# Exploring a nanobody interface with ribosomal protein bS18

Our target is the small ribosomal subunit protein bS18 from Actinomycetes: MSPRRADRKPLKPRPNPLDQAGITYIDYKDVGLLRTFLSDRGKIRSRRVTRVTVRQQRQLARAVKNAREMALLPYAPR

Our starting binder is this nanobody: QVQLQESGGGLVQAGGSLRLSCAASGYTFSKYTEGWYRQAPGKEREFVAAINPSGREGYADSVKGRFTISRDNAKNTVYLQMNSLKPEDTAVYYCAASRAGSTSVKRYWGQGTQVTVSS

Folding the sequences together gives this model.
């Protein structure tokens, strides 16, 4: 007997990279981590791309702002 | 021409203190973020501390509570007070400067000063 389409297992959810790495605090000094969430132009990627929670996205934005103030990351052009 | 000249490095016993100075010229010091980086043999240069034009300070976790960055805009000088030194702090320490609010992180570097912490 062929399985019905409704019996198919759901696809795995796309992983949250901060949860996968066990990161609970986004440190502005961790420039390597922050760069993984930035576009080539240095802007923070949307949550559709980052796959982090709303709260994590806010933490990321604060960390990027702090890193720019400390001259660890550049400001985005324009 | 931008110049950064470090001084104050040397040999010190673990638990001791050193104060590094970096005299700057060739740019408007009060508009720049001043910082300290270090590089141990076989390792990449790593951030130690920075102080922006408004006086806000940032530190690497490994030095927080032991090191203090400060600036004197009248003397165009940035300082790093290093207390409770550990052998792990042994490195060449570099002064760095970047224009605050810039769309690039172009850093001007000093020549470096050696800090050696013996056990």
């Amino acid at each position: 007997m062929s399985p019905r389409r409704a019996d198919r297992k759901p696809l795995k959810p796309r992983p949250n990279p901060l949860d996968q790495a066990g990161i609970t605090y986004i440190d502005y000094k961790d420039v390597g981590l922050l760069r993984t969430f930035l576009s080539d132009r240095g802007k923070i990627r949307s949550r559709r791309v980052t796959r982090v929670t709303v709260r994590q996205q806010r933490q990321l934005a604060r960390a990027v702002k702090n890193a720019r103030e400390m001259a660890l990351l550049p400001y985005a052009p324009r | 021409q931008v110049q950064l000249q470090e001084s104050g490095g040397g040999l010190v016993q673990a638990g001791g203190s050193l104060r590094l100075s970096c005299a700057a010229s060739g740019y408007t010091f009060s508009k720049y973020t001043e910082g300290w980086y270090r590089q141990a043999p076989g390792k990449e240069r790593e951030f130690v501390a920075a102080i922006n034009p408004s006086g806000r300070e940032g530190y690497a976790d490994s030095v927080k509570g032991r090191f203090t960055i400060s600036r004197d805009n009248a003397k165009n000088t940035v300082y790093l007070q290093m207390n409770s030194l550990k052998p792990e702090d042994t490195a060449v320490y570099y002064c760095a400067a970047s224009r605050a609010g810039s769309t690039s992180v172009k850093r001007y570097w000093g020549q470096g000063t050696q800090v050696t912490v013996s056990s």

The site lies mainly near the target's C-terminus, where a helix carrying Asn66, Glu69 and Met70 leads into a largely hydrophobic loop, Ala71 to Pro77. A second target loop contributes Asp27, Tyr28 and Lys29.

All structures and binding effects here are model predictions, and experiments might show something different. Residues are numbered sequentially along each chain, without an antibody numbering scheme. We build each mutant from the best design so far, the template, and compare the two.

## N52D+G58M

We begin in the binder's CDR2. Asn52, which rests against target Met70, becomes aspartate, and Gly58, which grazes target Tyr28 and Met70, becomes methionine.

Predicted affinity decreases, and we keep the starting template. The mutant has no reliable placement on the target. A new negative charge near target Glu69 could be responsible, as could added bulk at binder position 58.

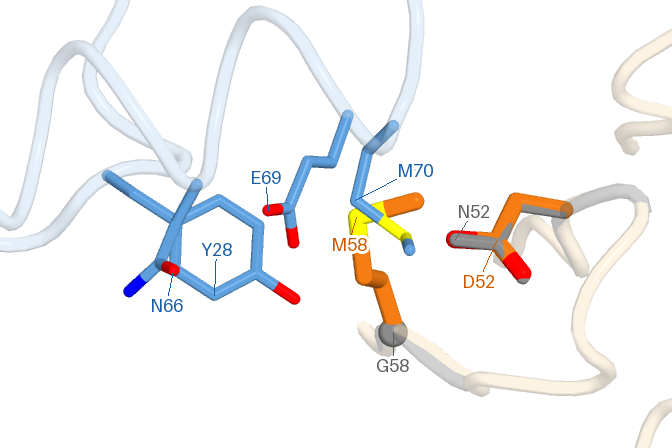
N52D+G58M is laid onto the template's pose near target Tyr28, Asn66, Glu69 and Met70, with old side chains gray, new ones orange and target residues blue. Throughout, dashed lines are the polar contacts of just the one model drawn; the text follows the consensus of the predictions, so the two can differ.

## T103S+V105P

Now we turn to CDR3. Binder Thr103 skims the target from Pro74 to Pro77, while binder Val105 lies against target Leu73 and Pro74. They become serine and proline.

The pair is predicted to be damaging, and the binding geometry becomes uncertain. Proline may bend the loop unfavorably, although this mutant cannot separate the two replacements.

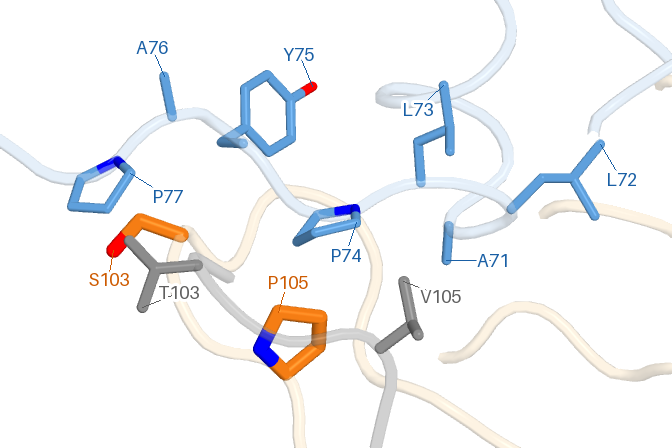
T103S+V105P is shown beside the target loop from Ala71 to Pro77.

## T33N

In CDR1, Thr33 sits against target Met70 and Ala71. What happens with asparagine there?

This mutant is expected to be a weaker binder. No dependable pose emerges, so we can only infer that threonine, with its methyl group, suits these nonpolar neighbors better than a polar amide does.

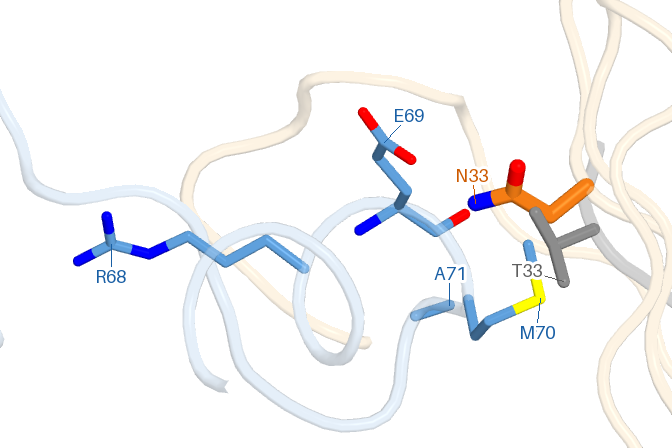
T33N appears with target Arg68, Glu69, Met70 and Ala71.

## G58K

Here binder Gly58, in light contact with target Tyr28 and Met70, changes on its own to lysine.

The predicted effect is negative, and the nanobody cannot be placed with confidence. Glycine has no side chain and permits unusual backbone angles, and this position may need either property.

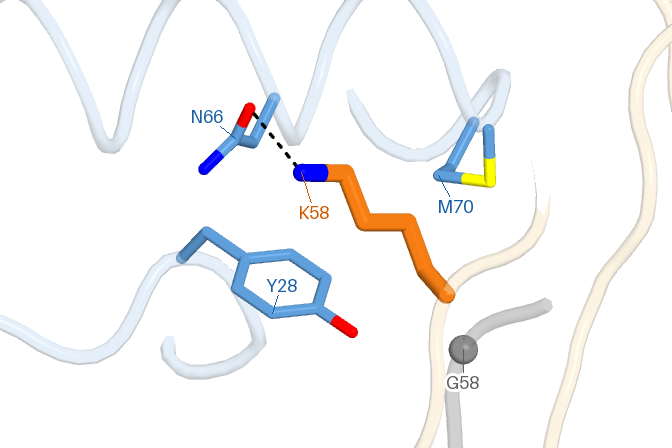
G58K is drawn with target Tyr28, Asn66 and Met70.

## E57T

Next door, binder Glu57 also just brushes target Tyr28 and Met70. Its replacement is the shorter, uncharged threonine.

Predicted affinity increases, and this mutant becomes the template. Thr57 makes only a glancing contact with target Met70, so direct contacts do not explain the gain.

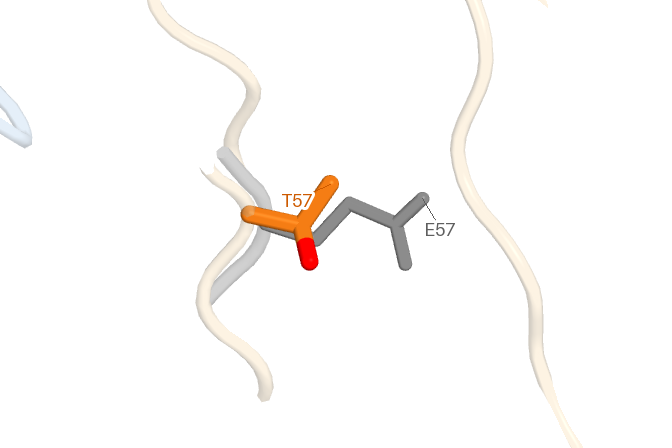
E57T is shown with no target residue close enough to draw.

## R56K+V105D

In this template, binder Arg56 hydrogen-bonds to target Asn66 and forms a salt bridge with Glu69, but also lies near the target's positively charged Lys65. It becomes lysine, while binder Val105, against target Leu73 and Pro74, becomes aspartate.

The combination is predicted to be advantageous, and we carry both replacements forward. Lys56 keeps the salt bridge and leans on target Met70, with neither the Asn66 bond nor the close approach to Lys65. Asp105 pairs with target Arg35 and still touches Pro74. Elsewhere, binder Thr33 and Asn52 gain hydrogen bonds to the target backbone at Met70 and Glu69, respectively, and binder Thr103 settles against target Tyr75. Better charge matching may be the reason, but neither replacement can take the credit alone.

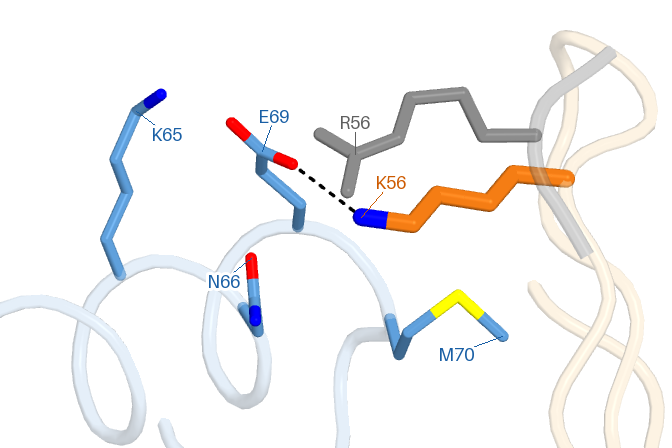
R56K is seen with target Lys65, Asn66, Glu69 and Met70.

## N52P

Binder Asn52 now touches target Met70 and hydrogen-bonds to the backbone of target Glu69. It changes to proline.

This replacement is expected to enhance affinity, and it joins the template. Pro52 fits against both target residues. Around it, binder Ala50 meets target Met70, binder Ser54 hydrogen-bonds to target Glu69, and binder Lys56 bonds to target Asn66. The bonds from binder positions 33 and 52 to the target backbone disappear. Proline's compact, rigid ring may hold CDR2 in a shape that suits the helix well enough to outweigh those losses.

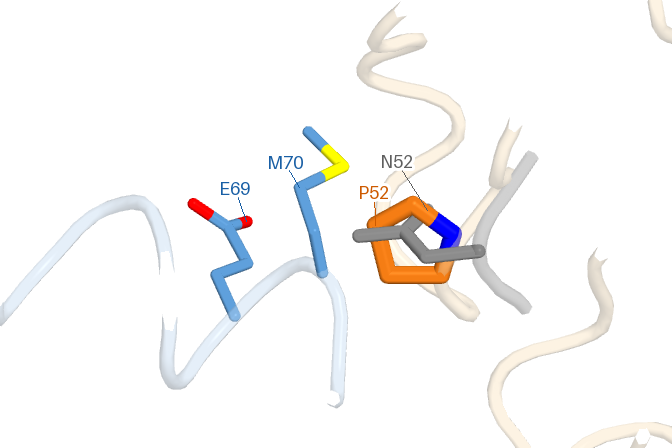
N52P is shown beside target Glu69 and Met70.

## P52K+G58V

Lysine now takes the place of binder Pro52, against target Glu69 and Met70, and valine replaces binder Gly58, at the fringe of target Tyr28 and Met70.

Predicted affinity decreases sharply, with no trustworthy pose to inspect. Although lysine could in principle pair with target Glu69, losing the ring, crowding binder position 58, or both may disrupt the fit of CDR2.

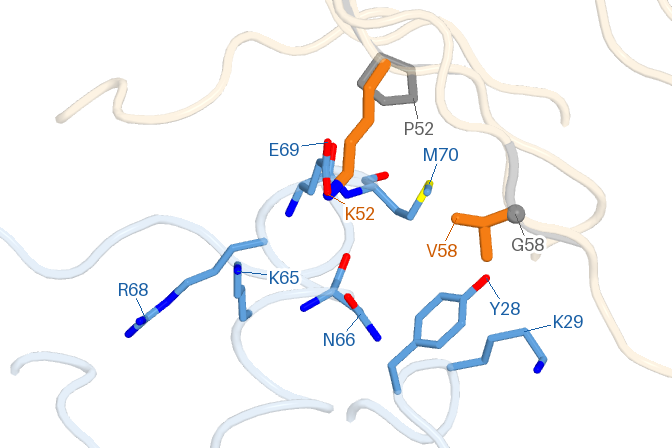
P52K+G58V is laid onto the template's pose near target residues including Tyr28, Lys29, Glu69 and Met70.

## S98E

Back in CDR3, Ser98 only just reaches target Ala71. It becomes glutamate.

The predicted effect is strongly negative. Glu98 actually makes fuller contact with target Ala71, but alanine offers nothing to balance a charge. The likely cost is drawing a carboxylate out of water and against a nonpolar surface.

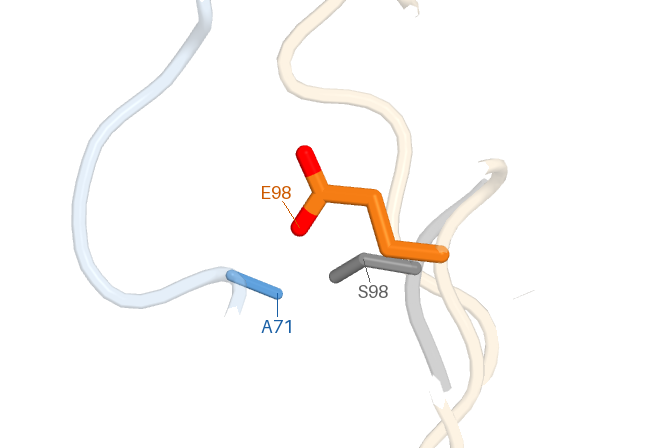
S98E appears next to target Ala71.

## E34M

Glu34 in CDR1 has no consistent contact with the target. Here it changes to methionine.

The replacement is predicted to be tolerated, with no clear gain, so the template stays. Met34 does not engage the target either, which probably explains why so different a side chain matters so little.

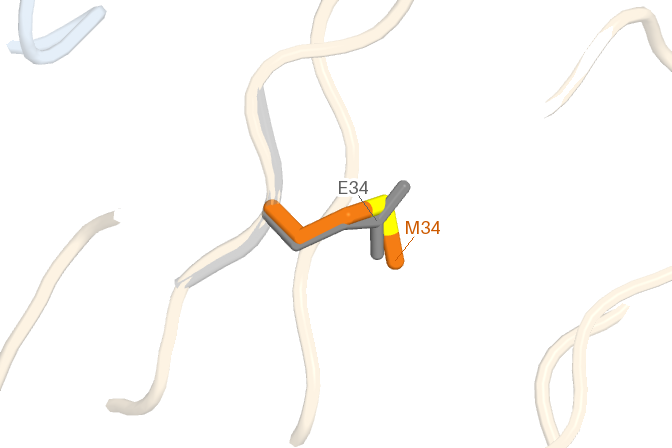
E34M is shown without target residues, as none is near enough.

## T103E

Binder Thr103 rests on target Tyr75 and Pro77. Suppose it becomes glutamate.

We get a mutant that is expected to be a much weaker binder. Glu103 keeps only a faint contact with target Tyr75, and over in CDR2, Lys56 loses its salt bridge to target Glu69. A carboxylate may sit poorly against these rings and shift the whole nanobody.

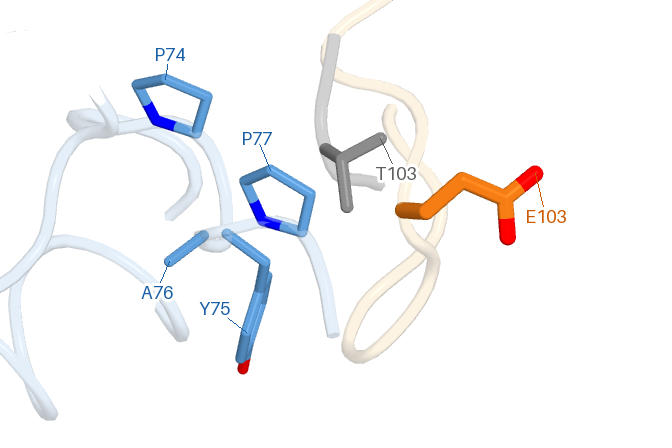
T103E is drawn with target Pro74, Tyr75, Ala76 and Pro77.

## T103K+R107K

This mutant puts lysine at two binder positions: Thr103, against target Tyr75 and Pro77, and Arg107, which hydrogen-bonds to the backbone of target Ala71.

Predicted affinity is essentially unchanged, and neither replacement is kept. Lys103 lies along target Tyr75, Ala76 and Pro77, while Lys107 preserves the backbone bond and rests against target Ala71. Lysine plausibly covers both jobs, packing through its hydrocarbon stem and donating a hydrogen bond through its tip.

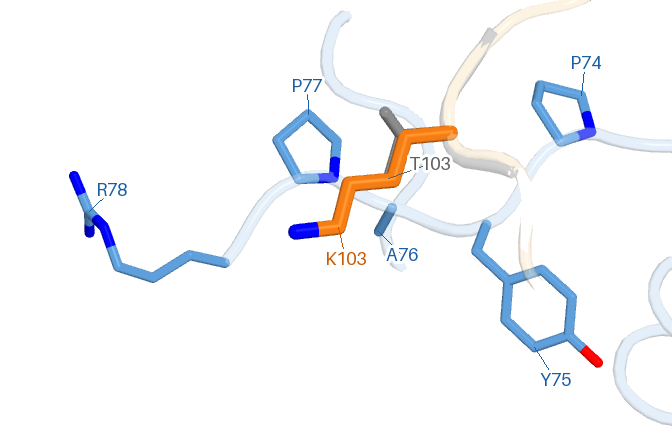
T103K is shown along the target stretch from Pro74 to Arg78.

## P52N+G101N

Binder Pro52, seated on target Glu69 and Met70, returns to asparagine. Binder Gly101, which grazes target Tyr75, becomes asparagine too.

Together they are expected to reduce affinity. Asn101 both touches and hydrogen-bonds to target Tyr75. However, Asn52 retains only the Met70 contact, and binder Ser54 loses its bond to target Glu69. Given what N52P does alone, the losses in CDR2 probably outweigh any benefit in CDR3.

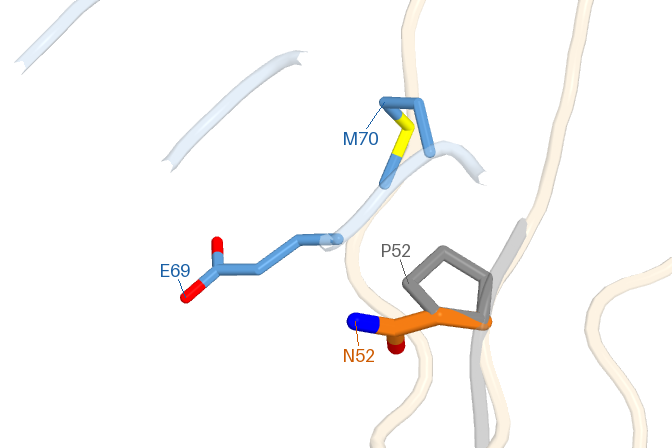
P52N appears with target Glu69 and Met70.

## P52F

Staying with binder Pro52 and its contacts to target Glu69 and Met70, we come to phenylalanine.

This is predicted to be severely damaging, and no convincing binding arrangement remains. Hydrophobicity alone is apparently not enough: the aromatic ring may be too large, and it does not restrain the backbone as proline does.

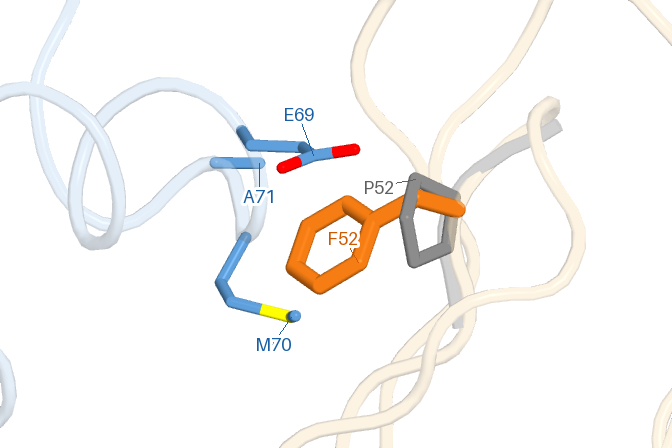
P52F is laid onto the template's pose beside target Glu69, Met70 and Ala71.

## G58V+D105Y

Binder Gly58, lightly touching target Tyr28 and Met70, becomes valine. Binder Asp105, whose contact in this template is target Pro74, becomes tyrosine.

A large decrease in predicted affinity follows, and the pose is unresolved. Both replacements add bulk, so either could be responsible, though the result fits the pattern of the other mutants that lose Gly58.

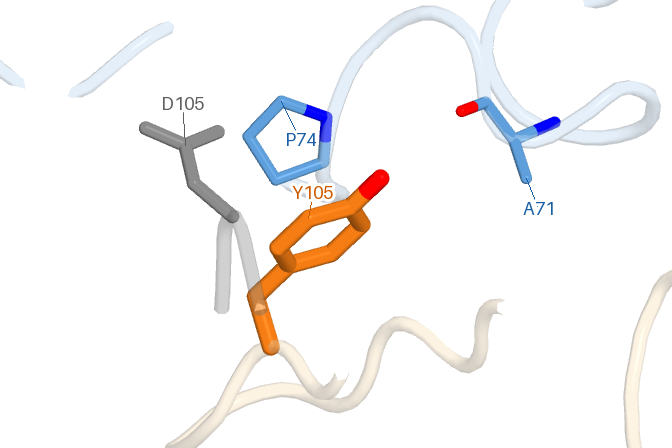
D105Y is laid onto the template's pose near target Ala71 and Pro74.

## T103S

Changing binder Thr103 to serine removes a methyl group beside target Tyr75 and Pro77.

The predicted effect is neutral, and the template keeps threonine. Ser103 only skims the target from Pro74 to Pro77, suggesting that close packing here is dispensable. This points toward proline as the problem in T103S+V105P, although that mutant has a different template.

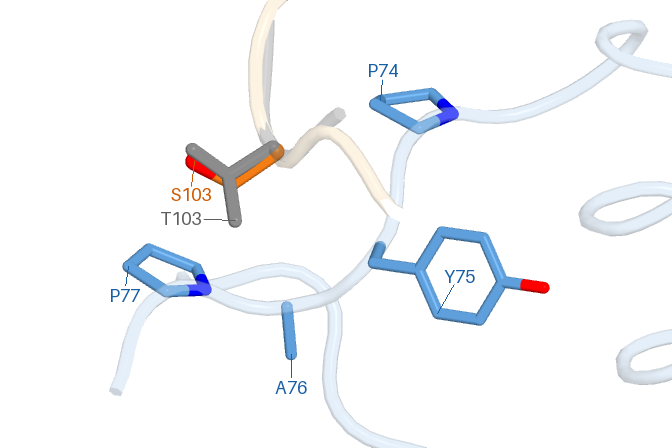
T103S is seen with target Pro74, Tyr75, Ala76 and Pro77.

## G58K on the current template

Lysine again replaces binder Gly58, still at the edge of target Tyr28 and Met70, but now in a CDR2 carrying Pro52, Lys56 and Thr57.

The replacement is expected to reduce affinity greatly. Once more the nanobody has no reliable placement, which supports the inference that this position needs glycine's small size or backbone freedom.

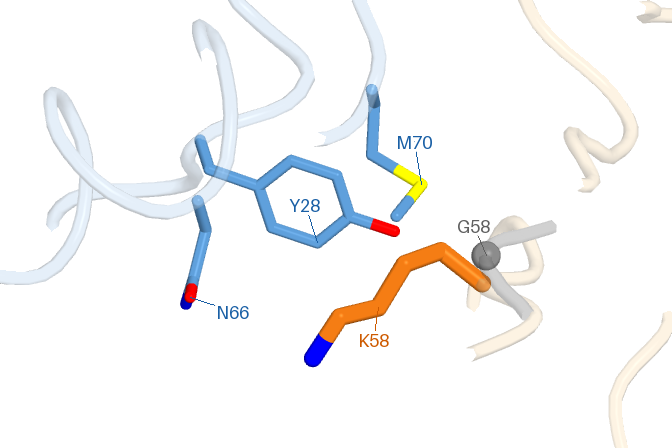
G58K is shown near target Tyr28, Asn66 and Met70.

## K56G+T103S

Binder Lys56 has a hydrogen bond to target Asn66, a salt bridge to Glu69 and a contact with Met70. It becomes glycine, while binder Thr103, on target Tyr75 and Pro77, becomes serine.

This mutant is expected to be a far weaker binder. Gly56 scarcely reaches target Met70, Ser103 only brushes target Pro74, and binder Asp105 loses its contact with that proline. Since T103S alone is predicted to be tolerated on this template, removing the lysine is the likely main cause.

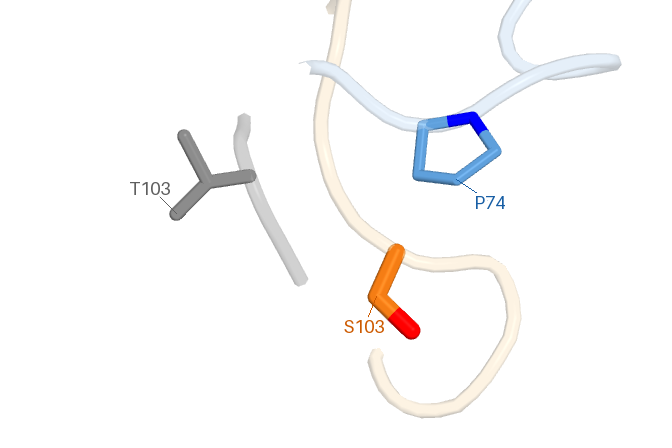
T103S is shown with target Pro74, with the old binder laid onto the new pose.

## S102L

Binder Ser102 forms a backbone-to-backbone hydrogen bond with target Tyr75. Its replacement is leucine.

Predicted affinity decreases, so the template stands. Leu102 loses that bond and hardly meets target Tyr75, and binder Asp105 comes away from target Pro74. The larger side chain probably displaces the loop, which shows how even a backbone bond can depend on the residue that carries it.

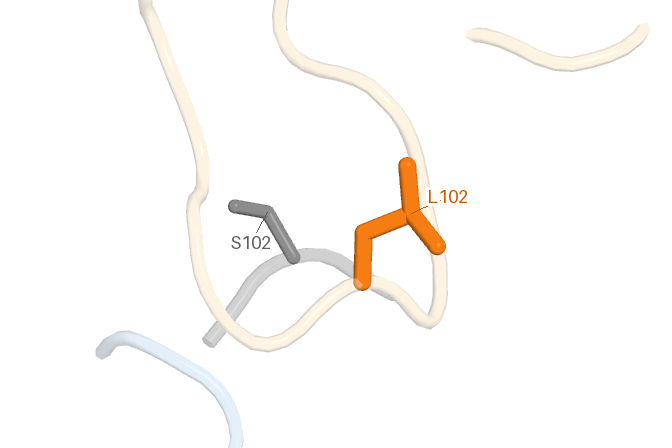
S102L is shown with no target residue within drawing range.

## N52P+R56K+E57T+V105D

The best design overall carries these four replacements: QVQLQESGGGLVQAGGSLRLSCAASGYTFSKYTEGWYRQAPGKEREFVAAIPPSGKTGYADSVKGRFTISRDNAKNTVYLQMNSLKPEDTAVYYCAASRAGSTSDKRYWGQGTQVTVSS

It is expected to be a much stronger binder than the starting nanobody, and its modelled interface is moderately confident.

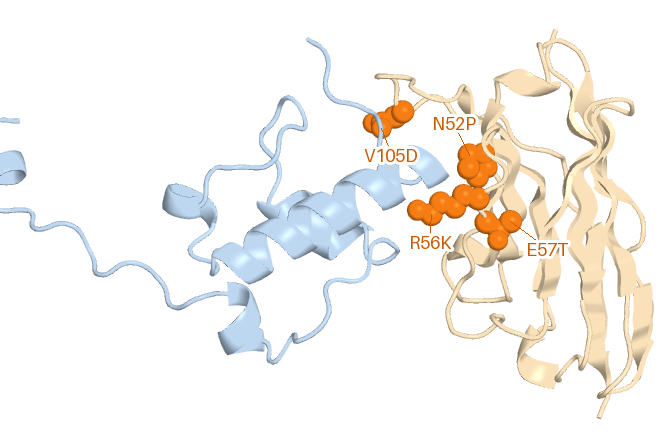
The whole final complex shows the target in pale blue and the binder in pale orange, with side chains that differ from the start as orange spheres.

So what does this target want from a binder? At the target helix, the predictions favor compact residues around Met70, supplied by binder Thr33, Ala50 and Pro52. They also favor polar partners for target Asn66 and Glu69: binder Lys56 reaches both, and binder Ser54 adds a bond to the glutamate. Nearby in CDR2, they prefer threonine over glutamate at 57, and glycine at 58.

Along the target's C-terminal loop, they favor a small binder residue at 102 that preserves the backbone bond to target Tyr75. Binder position 103 accepts threonine or serine, and lysines at 103 and 107 are tolerated together, with 107 still donating a hydrogen bond to target Ala71. Binder Asp105 rests on target Pro74, though its support comes only jointly with R56K. In the framework, Tyr37 and Phe47 cover target Leu72, and Asp61 pairs with target Lys29 despite lying near target Asp27, but no mutant tests these contacts.

The predictions argue against glutamate at binder positions 98 and 103, asparagine at 33, bulky residues at 52, 58 and 102, and loss of the side chain at 56. Overall, they favor a binder that fits closely around the target's Met70 and the loop that follows, with a positive charge facing its Glu69.